The target is coenzyme PQQ synthesis protein D from Eubacteriales, or possibly one domain of it: MKLKKEFVLRRLADCNVVLYIGEGAANLNGMTTLNETGRFLWEQLQTEKTVDQLVSALREEYEVDEETAYQHVQAFTNKLKEEGYLE

The starting binder is a 124-residue nanobody: QVQLVESGGSLVQPGGSLRLSCAASGRNQLPVAEGWFRQAPGKEREFVAAIDLFFQRPNYADSAKGRFTLSRDNTKNTVYLQMNSLKPDDTAVYYCAALLGTGNERIPEDYDYWGQGTQVTVSS

A model of the two together, with the target as the first chain:
């Protein structure tokens, strides 16, 4: 799985902000933000990754057990699918 | 393990306001969602509001929309439910809850940890 190129993450005023940079887009109302774990997983998904690769990356970065890492990765990627962020 | 403690429930008049708090404690296990539910006498526990971990974007039941505001203070590991324009139908025990894994954040049966509840009574 991999993020669509039209969505970019930027650090603005101590927030991690998702911006749409596709043609004709200018609306930032209801600005979408991510916490630090969401930022980390978002950056991993700039390239093609599997669930297992995301879990391994999360566990290398944070003190988290395998079950919790799978739960977080699955919840995050399901949200990305629902919101239309994934290619 | 996460322990959840609600506070702020009380008796208020119709049209009044209350702020409920849900403080999380214990070993640091971040839930993927935190929610508020309520149960009136003789009714099933129903969804009020929830916020997810990653996007920190609240969602509300239709009965709460426009009157209730959910927010989170990450430094205190505390979720707040600001309740305005309270009505007698809002009378219930309010519970906070944490969802650790995959599940529907609007479905109480999907939640893993629950607080003990705080009573909100709206009466003249």
């Amino acid at each position: 799985m991999k993020l669509k190129k039209e969505f970019v993450l930027r650090r603005l005023a101590d927030c991690n902000v998702v911006l749409y940079i596709g043609e004709g887009a200018a609306n930032l109302n209801g600005m979408t933000t991510l916490n630090e774990t969401g930022r980390f997983l978002w950056e991993q998904l700039q390239t093609e990754k599997t669930v297992d690769q995301l879990v391994s990356a999360l566990r290398e970065e944070y003190e988290v057990d395998e079950e919790t890492a799978y739960q977080h990765v699955q919840a995050f990627t399901n949200k990305l699918k629902e919101e239309g962020y994934l290619e | 393990q996460v322990q959840l403690v609600e506070s702020g429930g009380s008796l208020v008049q119709p049209g009044g306001s209350l702020r409920l708090s849900c403080a999380a404690s214990g070993r640091n296990q971040l839930p993927v969602a935190e929610g508020w539910f309520r149960q009136a006498p003789g009714k099933e526990r129903e969804f009020v509001a929830a916020i997810d971990l990653f996007f920190q974007r609240p969602n509300y039941a239709d009965s709460a929309k426009g009157r209730f505001t959910l927010s989170r203070d990450n430094t205190k590991n505390t979720v707040y439910l600001q309740m305005n324009s309270l009505k007698p139908d809002d009378t219930a025990v309010y519970y906070c809850a944490a969802l650790l894994g995959t599940g529907n954040e609007r479905i109480p049966e999907d939640y893993d940890y629950w607080g003990q509840g705080t009573q909100v009574t709206v009466s003249s």

The site combines a strand, target residues T32 to L34, with the neighbouring N35 and a helical surface carrying H72, A75, F76 and K79. The nanobody meets it with F54 and F55 from CDR2, flanked by L30 and V32 from CDR1 and T102 and E105 from CDR3. Numbering is sequential along each chain, without an antibody scheme.

Structures and outcomes here are all computed, and no affinity has been measured. Each variant is compared with the template, the best design up to that point.

The first variant pairs L53→F with F55→Y, and scores far below the template. Binder L53 hydrogen-bonds to target N35 through its backbone, while F55 nestles among the target's T32, L34, F76, K79 and Y85. The variant has no reliable docked structure, so neither replacement can be singled out.

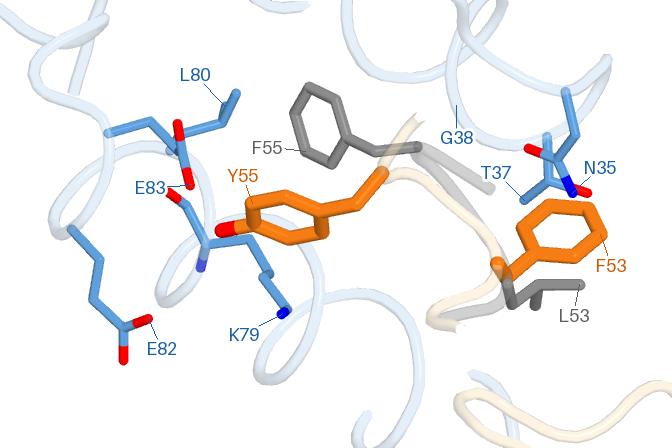
L53→F and F55→Y laid onto the template's pose near target N35, K79 and E83, with old side chains gray, new ones orange and target residues blue. Each close-up shows one of several predicted models, with close polar atoms joined by dashes; a bond that most other predictions lack is treated as absent in the text.

N28→S with P58→T scores above the template and takes its place. Neither binder position touches the target consistently, before or after, so their contacts do not explain the gain. An effect on loop shape is possible, since threonine frees a backbone that proline restrains.

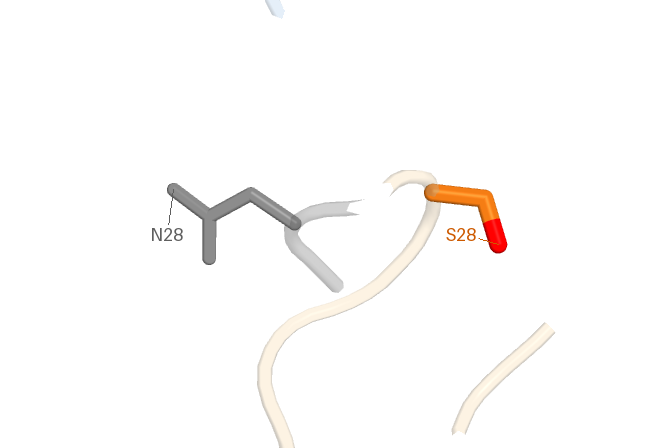
N28→S, with the old binder laid onto the new pose and no target residue close enough to draw.

Combining F54→Y and R57→K gives a score far below the template. Binder Y54 keeps the backbone-to-backbone hydrogen bond with target N35 and adds a bond to H72. But K57 fails to maintain arginine's salt bridge to target E83, and binder F55 trades the target's Y85 for L80. Lysine keeps the charge but has less reach and fewer ways to hydrogen-bond, which may account for part of the drop.

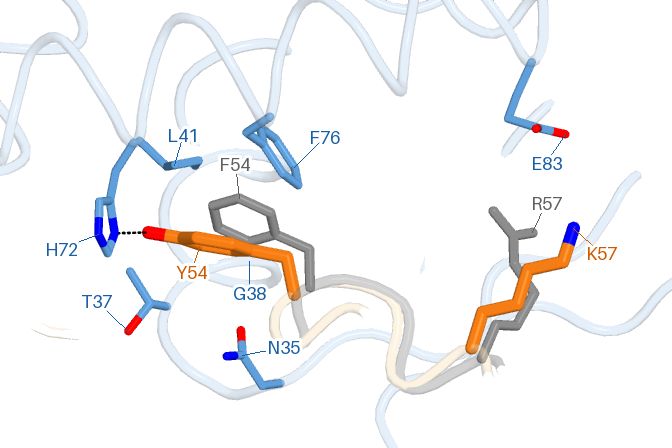
F54→Y and R57→K beside target N35, H72, F76 and E83.

On its own, L53→R scores below the template. The backbone bond to target N35 survives, but the arginine finds no new partner, and elsewhere binder Q29 loses its hydrogen bond to target T68. Leucine may help support the loop in a way that a long, charged side chain does not.

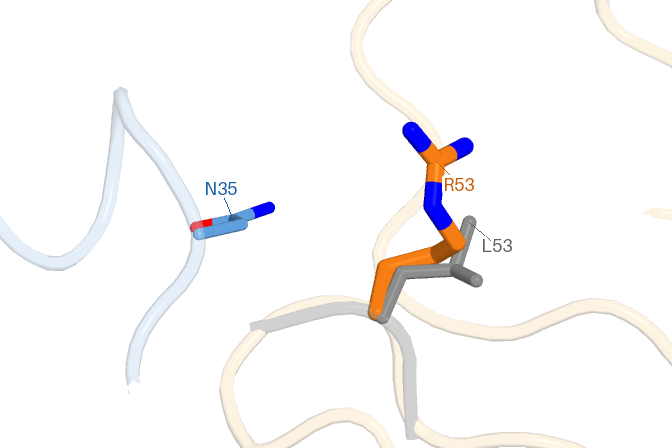
L53→R next to target N35.

In CDR3, L100→Y together with G101→N scores far below the template. Binder position 100 only grazes target Q71 and H72, whichever residue it holds. N101 now rests against Q71, but binder F54 and T102 both lose contact with target A75. The added bulk may nudge the nanobody away from this helix.

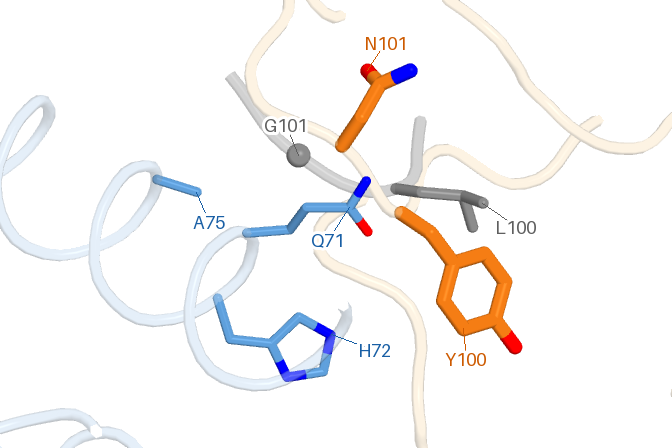
L100→Y and G101→N facing target Q71, H72 and A75.

The variant carrying F55→L and E105→P also scores far below the template, and its placement on the target is uncertain. It gives up both the ring that lies against target L34 and F76 and the negative charge that pairs with target K79. Proline also restricts the CDR3 backbone, and any of these changes could contribute.

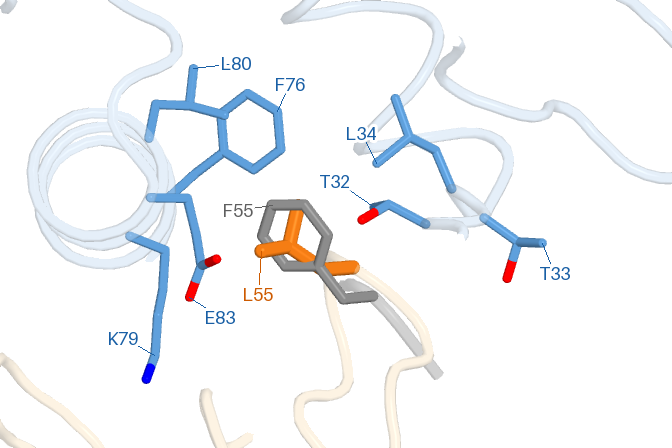
F55→L among target T32, L34, F76 and K79.

F54→K alone scores far below the template. Binder F54 lies against target T37, H72, A75 and F76, and with lysine no dependable pose emerges. A flexible, positively charged chain is probably a poor substitute for a flat ring on this largely uncharged patch.

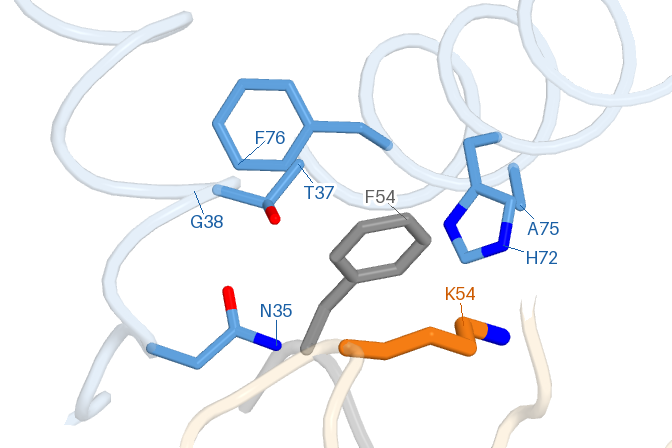
F54→K beside target T37, H72, A75 and F76.

With F55→A, the score falls far below the template's, and the complex cannot be modelled with confidence. Alanine is nonpolar, but its methyl group could hardly span the space between target L34, F76 and Y85 as the ring does.

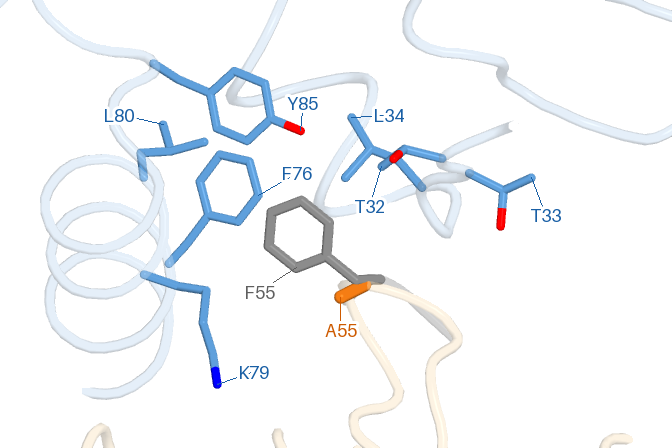
F55→A laid onto the template's pose near target L34, F76 and Y85.

F55→Y, this time by itself, scores far below the template and again leaves the docking unresolved. This replacement is therefore enough to cause a drop like that of the first variant. Tyrosine adds only a hydroxyl, which suggests that the pocket around target L34 and F76 lacks either room or a partner for it.

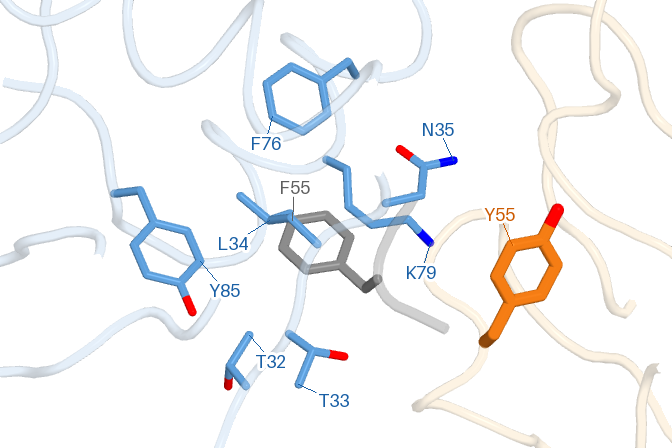
F55→Y laid onto the template's pose near target L34, F76, K79 and Y85.

Back in CDR1, Q29→Y scores above the template and is carried forward along with S28 and T58. Binder Q29 touches and hydrogen-bonds to target T68, whereas Y29 has no lasting target contact. Instead, its neighbour S28 now bonds to T68 and to the backbone of target D65. Binder F55 also gains contact with target E83, while T102 leaves the target's Q74 and A75. The benefit seems indirect, perhaps from a resettled CDR1.

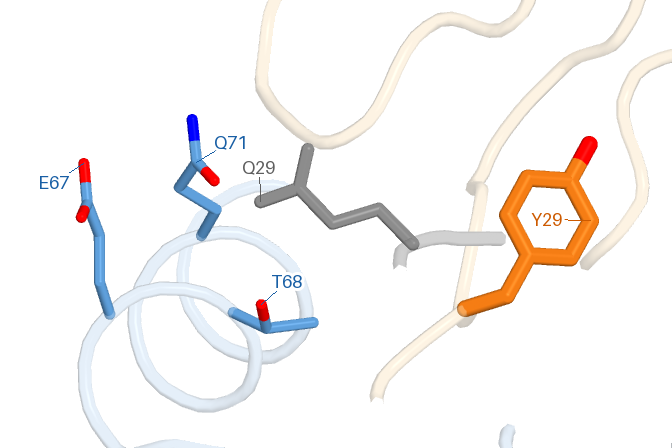
Q29→Y near target E67, T68 and Q71.

D52→L with F54→Y scores about level with the template, which stays in place. Leucine gives up binder D52's salt bridge to target K79, and binder S28 loses its bonds to target D65 and T68. Meanwhile Y54 keeps the N35 backbone bond, reaches target T37, G38 and L41, and hydrogen-bonds to H72. Gains and losses may cancel. Tyrosine can evidently be accommodated at 54, which casts more suspicion on R57→K in the earlier pairing, although the templates differ.

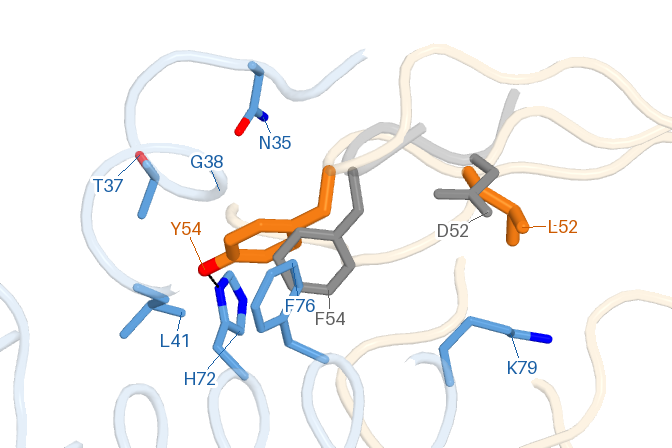
D52→L and F54→Y with target N35, L41, H72 and K79.

Pairing F54→E with G101→S yields a score below the template. Binder E54 retains the N35 backbone bond and hydrogen-bonds to target H72, but loses the ring's packing against H72, A75 and K79. Binder S101 settles against target Q71. The new polar contact may not repay the lost aromatic surface, though the serine's share is unknown.

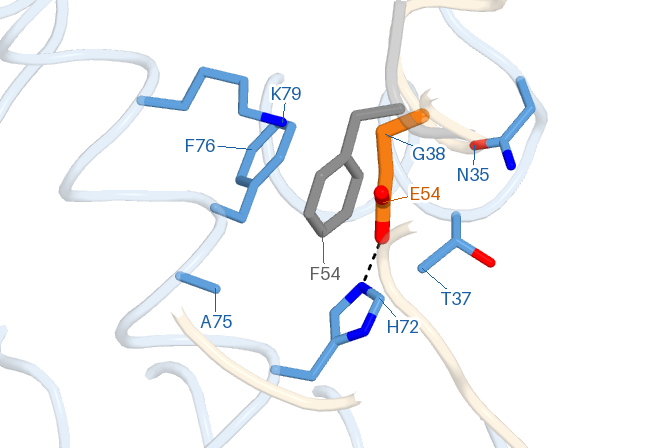
F54→E beside target N35, G38, H72 and F76.

F55→G scores far below the template, with no trustworthy pose. Glycine removes the whole side chain that sits against target T32, L34, K79, E83 and Y85. As with alanine, an unfilled pocket is the likely problem.

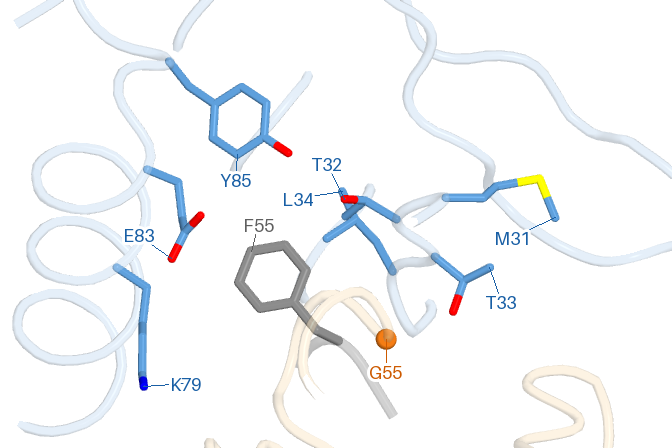
F55→G among target T32, L34, K79, E83 and Y85.

L53→G scores far below the template too. Its backbone still bonds to target N35, but binder S28 loses target T68, binder V32 loses H72, and binder F54 loses K79. New contacts with target V64 and A75 apparently do not compensate. Together with the arginine result, this suggests that leucine helps hold the binding loops in position.

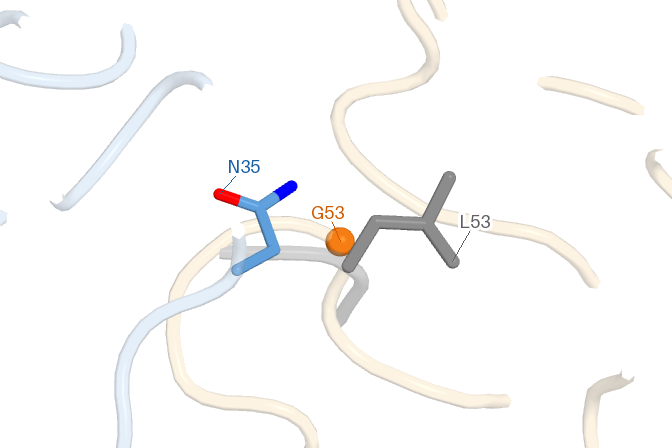
L53→G next to target N35.

For F55→I, the score is below the template's. Binder I55 still touches target T32 and gains a backbone bond to T33, but it misses L34, K79, E83 and Y85. Binder R57 also loses its salt bridge to target E83. A branched hydrophobic side chain preserves a docked pose here, yet seems unable to fill the space of the ring.

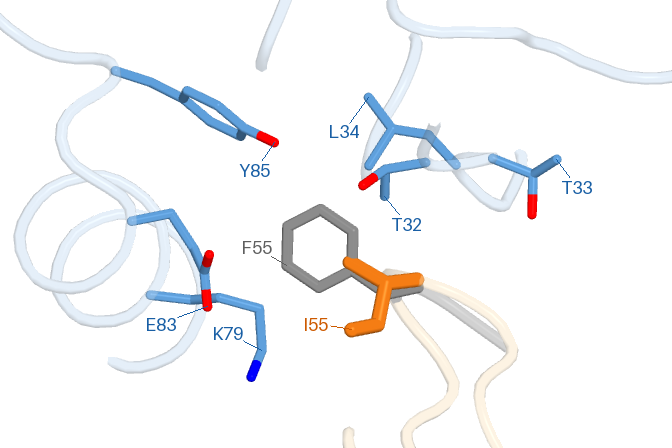
F55→I beside target T32, T33, L34 and E83.

L30→T combined with F55→Q scores far below the template and produces no credible docking. Binder L30 lies against target V64 and H72, and threonine is shorter and more polar. Glutamine puts an amide where the ring meets target L34 and Y85. The other results at 55 make glutamine a likely cause, but the threonine's effect is not isolated.

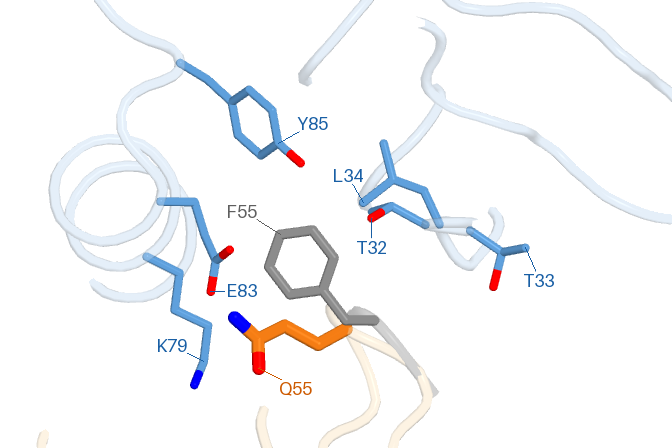
F55→Q laid onto the template's pose near target T32, L34 and Y85.

The best design overall carries N28→S, Q29→Y and P58→T, and scores far above the starting nanobody, with a confidently predicted interface: QVQLVESGGSLVQPGGSLRLSCAASGRSYLPVAEGWFRQAPGKEREFVAAIDLFFQRTNYADSAKGRFTLSRDNTKNTVYLQMNSLKPDDTAVYYCAALLGTGNERIPEDYDYWGQGTQVTVSS

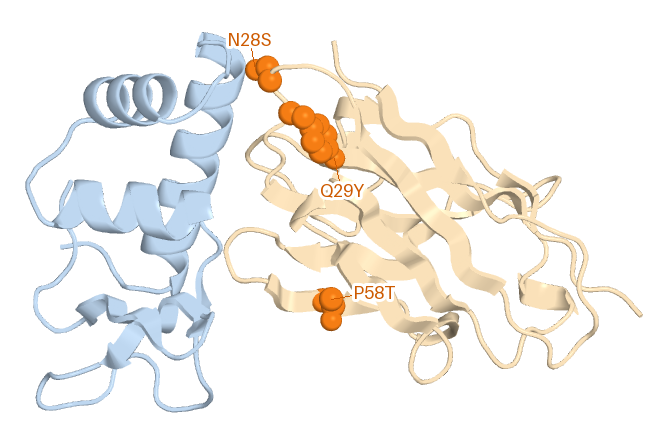
The whole final complex, with the target pale blue, the binder pale orange and the side chains that differ from the start as orange spheres.

For this target, the predictions favor an aromatic core in CDR2. Binder position 55 prefers phenylalanine against target T32, L34, K79 and Y85, and every variant that changes it scores lower, even with tyrosine. Position 54 suits a ring against target H72 and F76, with its backbone bonded to N35. Phenylalanine serves well there, and tyrosine may be tolerated. Leucine is favored at 53, although its bond to the target comes from the backbone.

Around that core, the modelled interface pairs binder D52 and E105 with target K79, R57 with target E83, and R27 with target E63, though none of these charges is tested alone. Binder L30 and V32 supply nonpolar contact with target H72, and the small, polar S28 bonds to target D65 and T68. Y29, and possibly T58, appear to help without steady target contact.

The predictions argue against smaller or polar side chains at binder position 55, charge at 54, arginine or glycine at 53, and enlarging 100 and 101 together.